# Computed Design of a Minibinder Against a Crp/Fnr Family Regulator

The target was a Crp/Fnr family transcriptional regulator from Chloroflexota, and the sequence used may cover only one domain of it. Regulators of this family typically bind DNA through a helix-turn-helix motif. The binder was a 63-residue minibinder. Every structure and every binding effect described here was calculated, not measured, and whether any of these designs binds in reality is unknown.

Target sequence: MNSLTNLLPDHPLFKHLPDDTLDDLARSAIKKTYTSQEIIIHQEDVWPFLFLLANGEINAVKQSPEGRTFTATSLKSGDIFWGLSFFIEDAPMPVYLQAKQDSTIYTWNREDLIPIIKENGIMAWRLCQMMIKRMQLASGIVEDLAFHPVMSRLAGLLLDIFGDAEDEFMARDLTLEDMASHIGTTREMVCRHLYRFAEEGAIEIRRTELRITNREFLEMQLRK

Starting binder sequence: MTREERAREIASDFAAIYEYNLRTGGNTSKDFLVEEVRGFLDPDDDDELIREAYRIFEERLRR

Structure prediction before any mutation:
């Protein structure tokens, strides 16, 4: 593993800094290594650092009170990440960080890095761009989770299986549980959306057969 | 899956149909819901199971 002085001059966030500033940053950074599956920081802890991922892969994961997890993002070599409290004093981590594989990071505290950011408009601008990119990714995830994945996936499944015979009943060999498994949802969600499709006049469903009665309606769900 | 677990699943199917029809002004009577749910059942689901599932659904409505 080469020293940080080899990584900083070519990194988009740091490359416009004077050489003596890059040397100061290389000296003030704290190198940390983690093995696969190791927790770097726990959810809800205050972690006032910014880091560069020099090598490896790190997942940012949200855990619910019931213990379910959602991987919000994955960090790769060259990526920058920060605890919220690096910028907003005492803000707790909304996620935990876990090494997906053996990983090396270089960290800076607020005192070593924030004055440099404040004095360097290009560096501050690059950070703003990185923050906006992450906000856009998070907004897209919320949209996908809130609005379209089940209805669109179910419409696609129905068209794949029954779409060759519009207005003709075809044998329905799969249960609602089978449909749920195929599209990655629950039986309850399948029932809810199938009933909606039936009441909208798009399908007619019976215990052992199904027909598509409005193909265009189902196709419109795919484009959402 | 136990028979009791299956009845609880079908009770959720009743709830889905009921909730939709209540919101849209559709039919919510027991006889109608029982007929509608049949299209969503597995081939081996029998009438006793349907009746038990409706009872579970009805209890959930009443707290």
């Amino acid at each position: 593993m080469n020293s940080l002085t080899n990584l900083l001059p070519d990194h988009p966030l740091f490359k416009h800094l004077p050489d003596d500033t890059l040397d100061d940053l290389a000296r003030s950074a704290i190198k940390k290594t983690y093995t696969s599956q190791e927790i770097i920081i726990h959810q809800e802890d205050v972690w006032p650092f910014l880091f560069l991922l020099a090598n490896g892969e790190i997942n940012a994961v949200k855990q619910s009170p019931e213990g379910r997890t959602f991987t919000a993002t994955s960090l790769k070599s060259g990526d920058i990440f920060w605890g919220l409290s690096f910028f907003i004093e005492d803000a707790p981590m909304p996620v935990y960080l876990q090494a997906k594989q053996d990983s090396t990071i270089y960290t800076w505290n607020r005192e070593d890095l924030i004055p440099i950011i404040k004095e360097n408009g290009i560096m501050a601008w690059r950070l703003c761009q990185m923050m906006i990119k992450r906000m856009q990714l998070a907004s897209g995830i919320v949209e996908d989770l809130a609005f379209h994945p089940v209805m669109s996936r179910l419409a696609g499944l129905l068209l794949d299986i029954f779409g060759d015979a519009e207005d003709e009943f075809m044998a329905r060999d799969l249960t609602l549980e089978d449909m749920a498994s195929h599209i990655g949802t629950t039986r309850e969600m399948v029932c809810r959306h199938l009933y909606r499709f039936a009441e909208e006049g798009a399908i007619e469903i019976r215990r052992t057969e199904l027909r598509i009665t409005n193909r265009e309606f189902l196709e419109m769900q795919l484009r959402k | 899956m136990t028979r009791e677990e299956r009845a609880r699943e079908i009770a959720s199917d009743f709830a889905a149909i009921y909730e939709y029809n209540l919101r849209t002004g559709g039919n919510t009577s027991k006889d109608f819901l029982v007929e509608e749910v049949r299209g969503f059942l597995d081939p081996d689901d029998d009438d006793e199971l349907i009746r038990e599932a409706y009872r579970i659904f009805e209890e959930r409505l009443r707290r």

## The starting interface

The site on the target combined helical residues (L176, E177, R187, E188, C191, R192, L194, Y195, R196, E199, E200), a strand pair of residues (I205, R206) and loop residues (R172, D173, L174, T175, R207, T208). It therefore offered a nonpolar patch around L176, C191, L194, Y195 and I205, bordered by many charged side chains.

The starting binder met this surface with two helices and the loop after the second. On its first helix, D13 formed a salt bridge with target R187, S12 hydrogen-bonded to E188, A16 lay against R192, and I17, Y20 and N21 gathered around Y195. On its second helix, F40 filled the nonpolar patch, while E36 sat near E199, a residue of the same charge. In the loop, the backbones of P43 and D45 hydrogen-bonded to R207.

## The first helix beside R192 and Y195

The first design carried A16I. Position 16 lay midway along the first helix, where the small A16 touched only target R192. Summed up in a word, A16I was better, according to the prediction. I16 reached C191 and Y195 as well as R192, and the modelled pose shifted, with R23 gaining a salt bridge to E199 while S12 lost its contacts with E188. The likely reason is that isoleucine offered more nonpolar surface than alanine. A16I was carried forward into the working design.

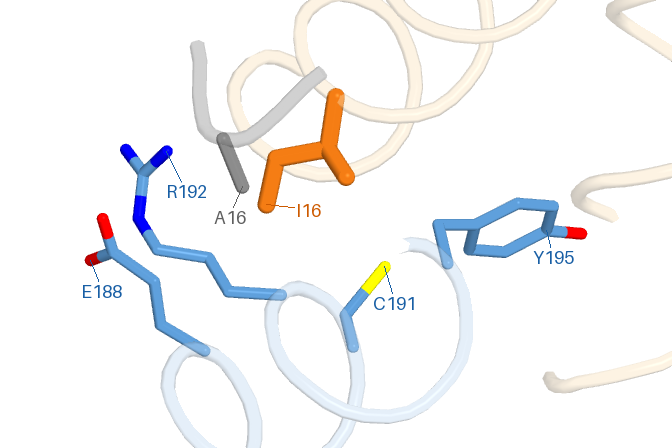
Close-up of A16I, with the old side chain in gray, the new one in orange and target residues E188, C191, R192 and Y195 in blue. The close-ups each come from a single predicted structure, whose polar contacts are dashed; only those that persist from model to model count as bonds in the text.

The next design combined R6N and I17W. In the working design, R6 formed a salt bridge with target E177, although it also lay near the like-charged R187, and I17 packed against Y195. Together, the R6N and I17W mutations were predicted to compromise affinity for the target severely. The model did not settle on a reliable placement, so no new contacts can be described. The pair removed a charge and added a much bulkier side chain, and either change could have contributed. The working design stayed as it was.

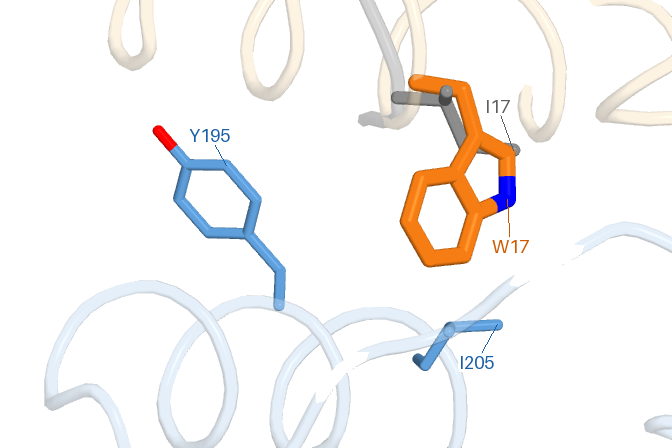
Close-up of I17W, with target residues Y195 and I205.

## The second helix and its loop beside R207

R38E reversed the charge at a position near the end of the second helix. In the working design, R38 made no lasting contact with the target. The interaction between the target and the R38E variant was predicted to be essentially unaffected. E38 formed a salt bridge with R207, yet this brought no clear gain, perhaps because the position lay at the margin of the interface. The edit was not adopted.

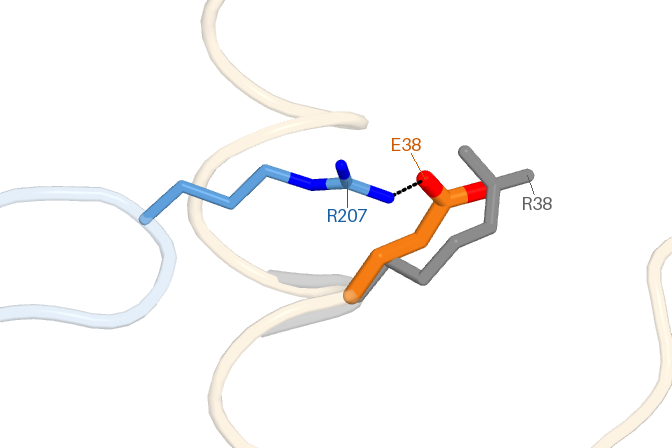
Close-up of R38E, with target residue R207.

L41T was made in the loop just after the second helix, where L41 had only slight contact with target T175 and R187. The computed outcome of L41T for engagement of the target was a loss. T41 had the same slight contacts as L41, so the contacts do not explain the result. L41 was retained.

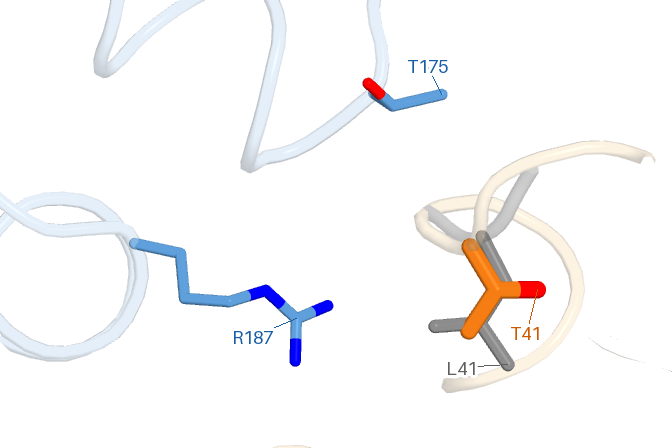
Close-up of L41T, with target residues T175 and R187.

G39A added a single methyl group at the end of the second helix, where the backbone of G39 hydrogen-bonded to target R172. The bottom line on G39A was predicted binding left about the same. A39 packed against R207, but the hydrogen bond to R172 no longer appeared. One contact may simply have offset the other. G39 stayed in the working design.

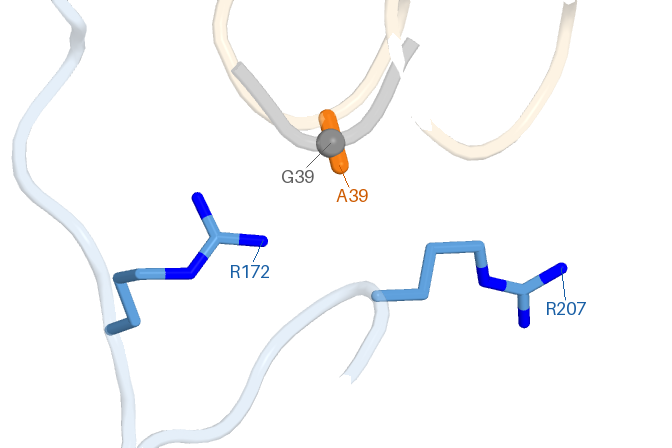
Close-up of G39A, with target residues R172 and R207.

## The first helix at positions 6 and 16

The following design paired R6L with I16G. R6 still formed its salt bridge with target E177, and I16 packed against C191, R192 and Y195. In a word, the pair was predicted to be worse, and by a wide margin. Again there was no dependable pose from which to read contacts. I16G stripped away a nonpolar side chain and R6L a charged one; the loss fits both changes but cannot be divided between them. Neither edit was kept.

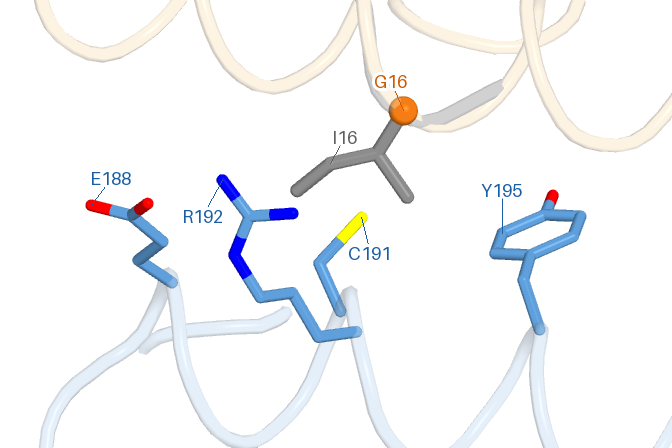
Close-up of I16G, the variant laid onto the earlier design's pose, with target residues E188, C191, R192 and Y195.

## The second helix facing Y195 and E199

E36K was then combined with L41T. In the working design, E36 only grazed target Y195, I205, R206 and R207, and L41 again had slight contact with T175 and R187. The E36K and L41T mutations together were predicted to boost affinity for the target strongly. K36 packed against Y195 and formed a salt bridge with E199, while T41 hydrogen-bonded to R207. The pose shifted too, and E9 gained a salt bridge with R187. A positive side chain plausibly suited the acidic E199 better than a negative one. Since L41T alone had been predicted to do harm, the gain appears to have depended on E36K, though that edit was never tested by itself. Both edits entered the working design.

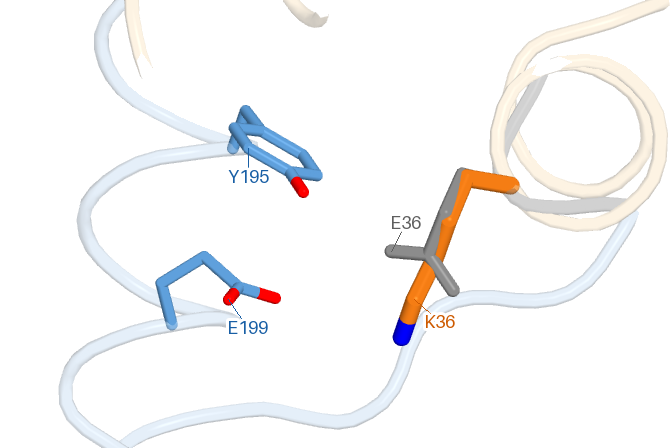
Close-up of E36K, the old binder laid onto the new pose, with target residues Y195 and E199.

## Position 21 and the loop at 41 and 42

Three edits came together in the next design: N21F, T41W and D42E. N21, on the first helix, hydrogen-bonded to target Y195 and packed against it. T41 hydrogen-bonded to R207, as did the backbone of D42. The interaction between the target and this triple variant was predicted to suffer badly. No confident arrangement emerged. Two polar side chains had given way to large aromatic ones, which may have been hard to accommodate, but the three edits cannot be separated. The working design was unchanged.

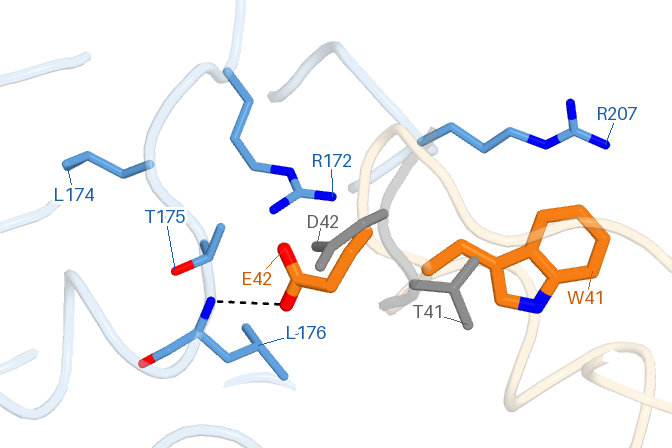
Close-up of D42E and T41W, with target residues R172, L174, T175, L176 and R207.

## The segment from 39 to 42

Another triple followed: S29T, G39A and D42F. S29, in the loop between the helices, made no steady contact with the target. The backbone of G39 hydrogen-bonded to R172, and that of D42 to R207. The outcome of these edits for engagement of the target was an improvement, as predicted. F42 kept its backbone hydrogen bond and packed across R172, D173, L174 and T175. A39 kept its bond to R172, packed against I205 and added a backbone-to-backbone hydrogen bond with R207; T29 still touched nothing steadily. The broader contact of F42 may have helped, but the three edits were not tested apart. All three were carried forward.

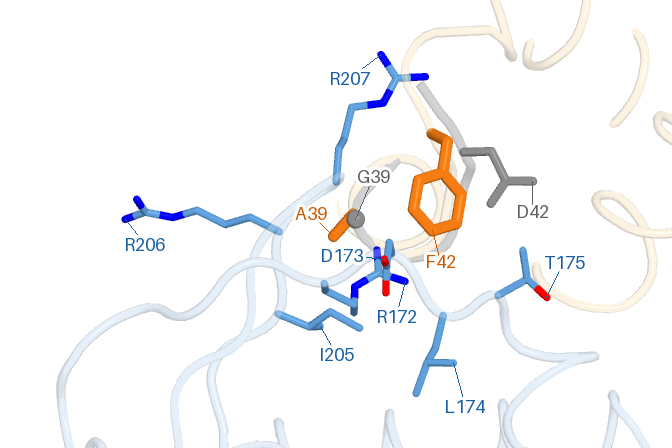
Close-up of D42F and G39A, the old binder laid onto the new pose, with target residues R172, D173, L174, T175, I205, R206 and R207.

The next design carried K36E, F40L and F42G. K36 packed against target Y195, F40 against L176, C191, L194, Y195 and I205, and F42 against the loop from R172 to T175. The bottom line on this combination was poorer predicted binding. E36 still touched Y195 but now sat near the like-charged E199, L40 reached only L176 and I205, and G42 kept just its backbone hydrogen bond to R207. Lost nonpolar contact is a reasonable explanation, with the charge at position 36 a possible second cause. None of the three was adopted.

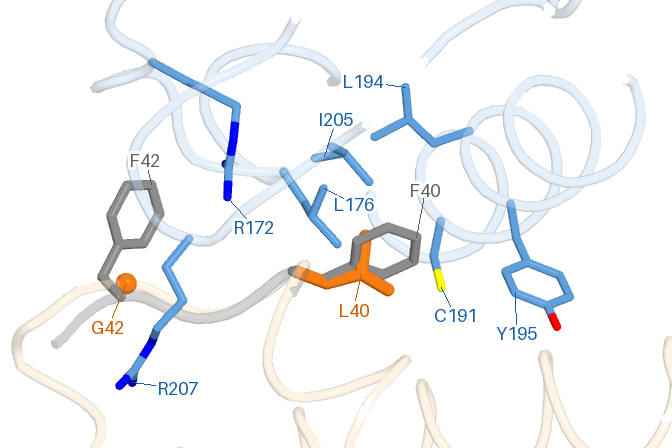
Close-up of F40L and F42G, with target residues R172, L176, C191, L194, Y195, I205 and R207.

L22V and F42Q were tried next. L22, on the first helix, had no steady contact with the target, while F42 spanned R172 to T175. In a word, the pair was neutral by prediction. V22 remained without steady contact, and Q42 packed only against T175 while its backbone still bonded to R207. The smaller contact area carried no visible penalty, perhaps because the backbone bond persisted. The working design kept L22 and F42.

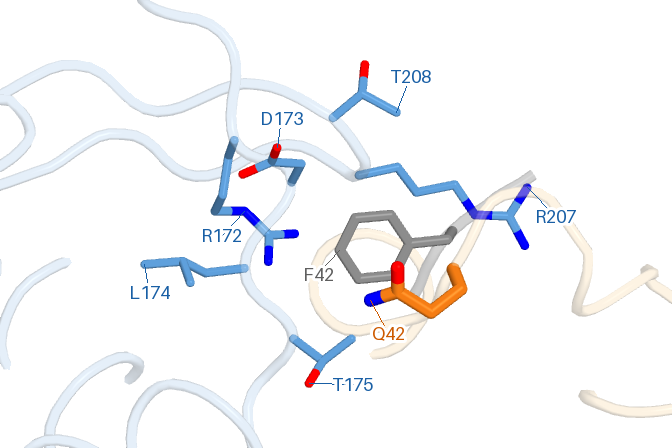
Close-up of F42Q, with target residues R172, D173, L174, T175, R207 and T208.

F42Q returned alongside R38E. R38 now packed against target R207 despite their like charges, and F42 made the contacts already described. The R38E and F42Q mutations were predicted to spare affinity for the target. E38 formed a salt bridge with R207, and Q42 again held T175 and its backbone bond. Replacing like charges with opposite ones should have been favorable, but any benefit was too small to show or was offset elsewhere. Neither edit was carried forward.

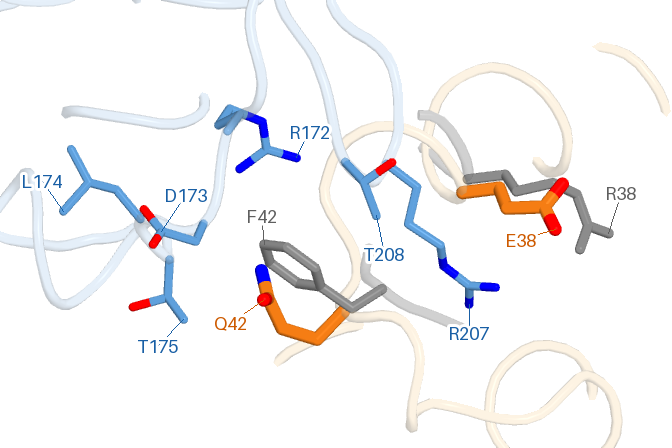
Close-up of F42Q and R38E, with target residues R172, D173, L174, T175, R207 and T208.

## Position 20 with position 42

One design joined Y20I to F42D. Y20, on the first helix, packed against target Y195, R196 and E199, and F42 lay across the R172 to T175 loop. The interaction between the target and this double variant was predicted to suffer. I20 touched only Y195, and D42 packed only against T175, with its backbone bond to R207 intact. Isoleucine is smaller than tyrosine and lacks its aromatic ring, which may account for some of the loss, though F42D could have shared in it. Y20 and F42 remained.

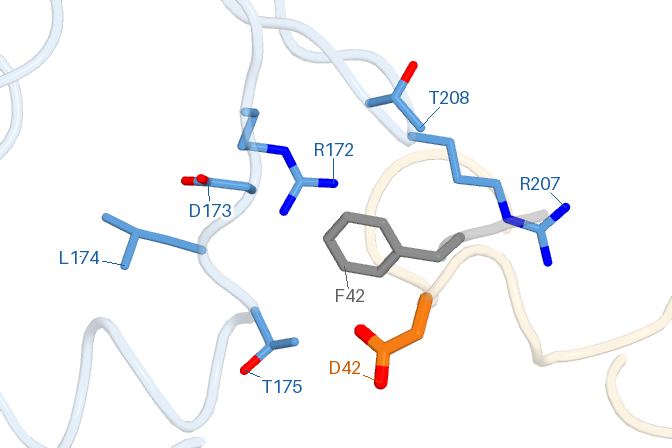
Close-up of F42D, with target residues R172, D173, L174, T175, R207 and T208.

## Positions 22, 38 and 42 combined

L22V, R38E and F42Q were then brought together. As before, L22 had no steady contact, R38 packed against target R207, and F42 covered the R172 to T175 loop. The outcome of the triple for engagement of the target was no real change, according to the prediction. E38 barely met R207 this time, and Q42 kept T175 and its backbone bond. The result suggests that none of these three side chains was critical in this setting. The working design was left alone.

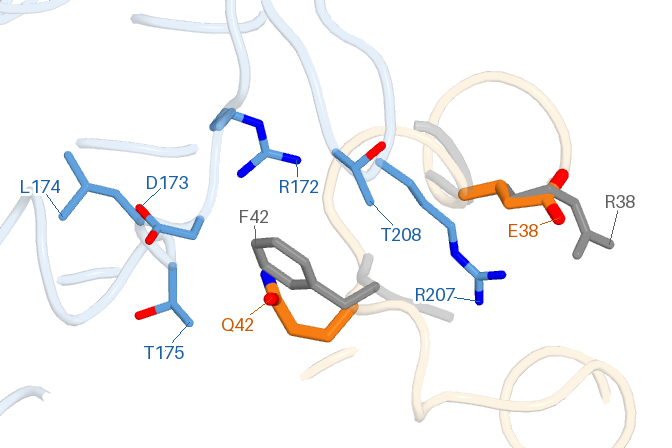
Close-up of F42Q and R38E, with target residues R172, D173, L174, T175, R207 and T208.

## The first helix at positions 13, 17 and 20

The last design changed D13Q, I17L and Y20E at once. D13 formed a salt bridge with target R187 and packed against C191, I17 packed against Y195, and Y20 against Y195, R196 and E199. The bottom line on this triple was far poorer predicted binding. The model gave no trustworthy pose. D13Q removed the charge that had paired with R187 and Y20E an aromatic ring, so both are plausible causes, but neither was isolated. The edits were rejected.

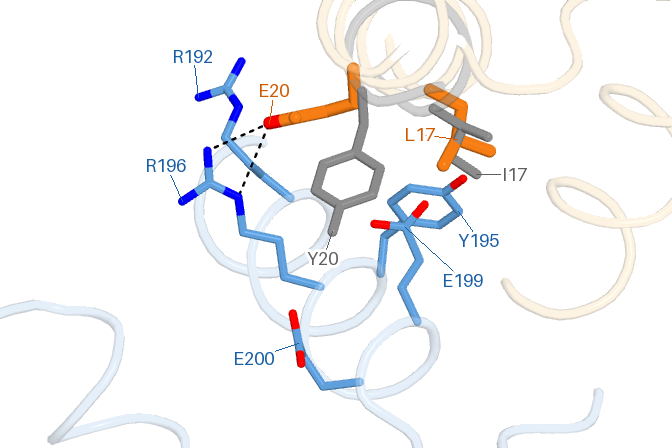
Close-up of Y20E and I17L, with target residues R192, Y195, R196, E199 and E200.

## The final design

The overall best was therefore the working design formed when S29T, G39A and D42F were added to A16I, E36K and L41T. It was predicted to bind far better than the starting design, with a confidently modelled interface.

Final binder sequence: MTREERAREIASDFAIIYEYNLRTGGNTTKDFLVEKVRAFTFPDDDDELIREAYRIFEERLRR

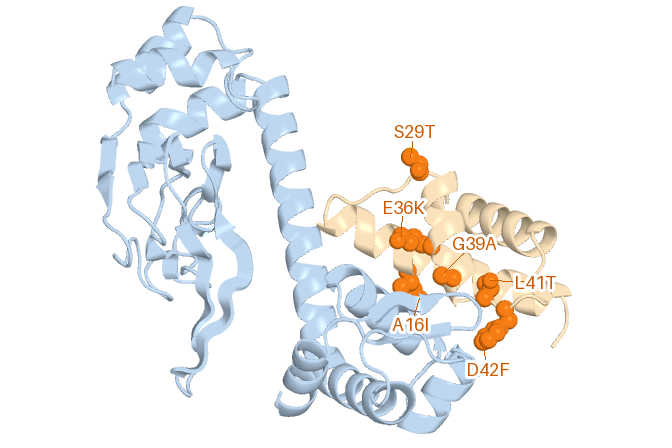
The whole final complex, with the target in pale blue, the binder in pale orange and the side chains that differ from the start shown as orange spheres.

## What this target wants from a binder

The predictions favored a first helix that set nonpolar and aromatic side chains against C191, R192 and Y195. Isoleucine at 16 was the best supported choice, since A16I was tested alone. I17 and Y20 appeared worth keeping, as every design that changed them was predicted worse, always with other edits present. The same held, with the same doubt, for R6, D13 and N21. An acidic residue at 13 matched the basic R187.

On the second helix, the predictions favored a large aromatic at 40 to fill the nonpolar patch, and lysine at 36 near Y195 and E199, although neither was isolated. Threonine at 41 looked useful only in company with K36. Position 39 tolerated glycine or alanine, and 38 either charge. At 42, phenylalanine and glutamine were predicted to perform alike, whereas glycine and aspartate appeared only in weaker combinations once F42 was in place; the backbone bond to R207 persisted throughout.

The changes to avoid, on this evidence, are those that shrink the nonpolar contacts of the first helix, place acidic side chains beside E199, or alter several of its contact residues together.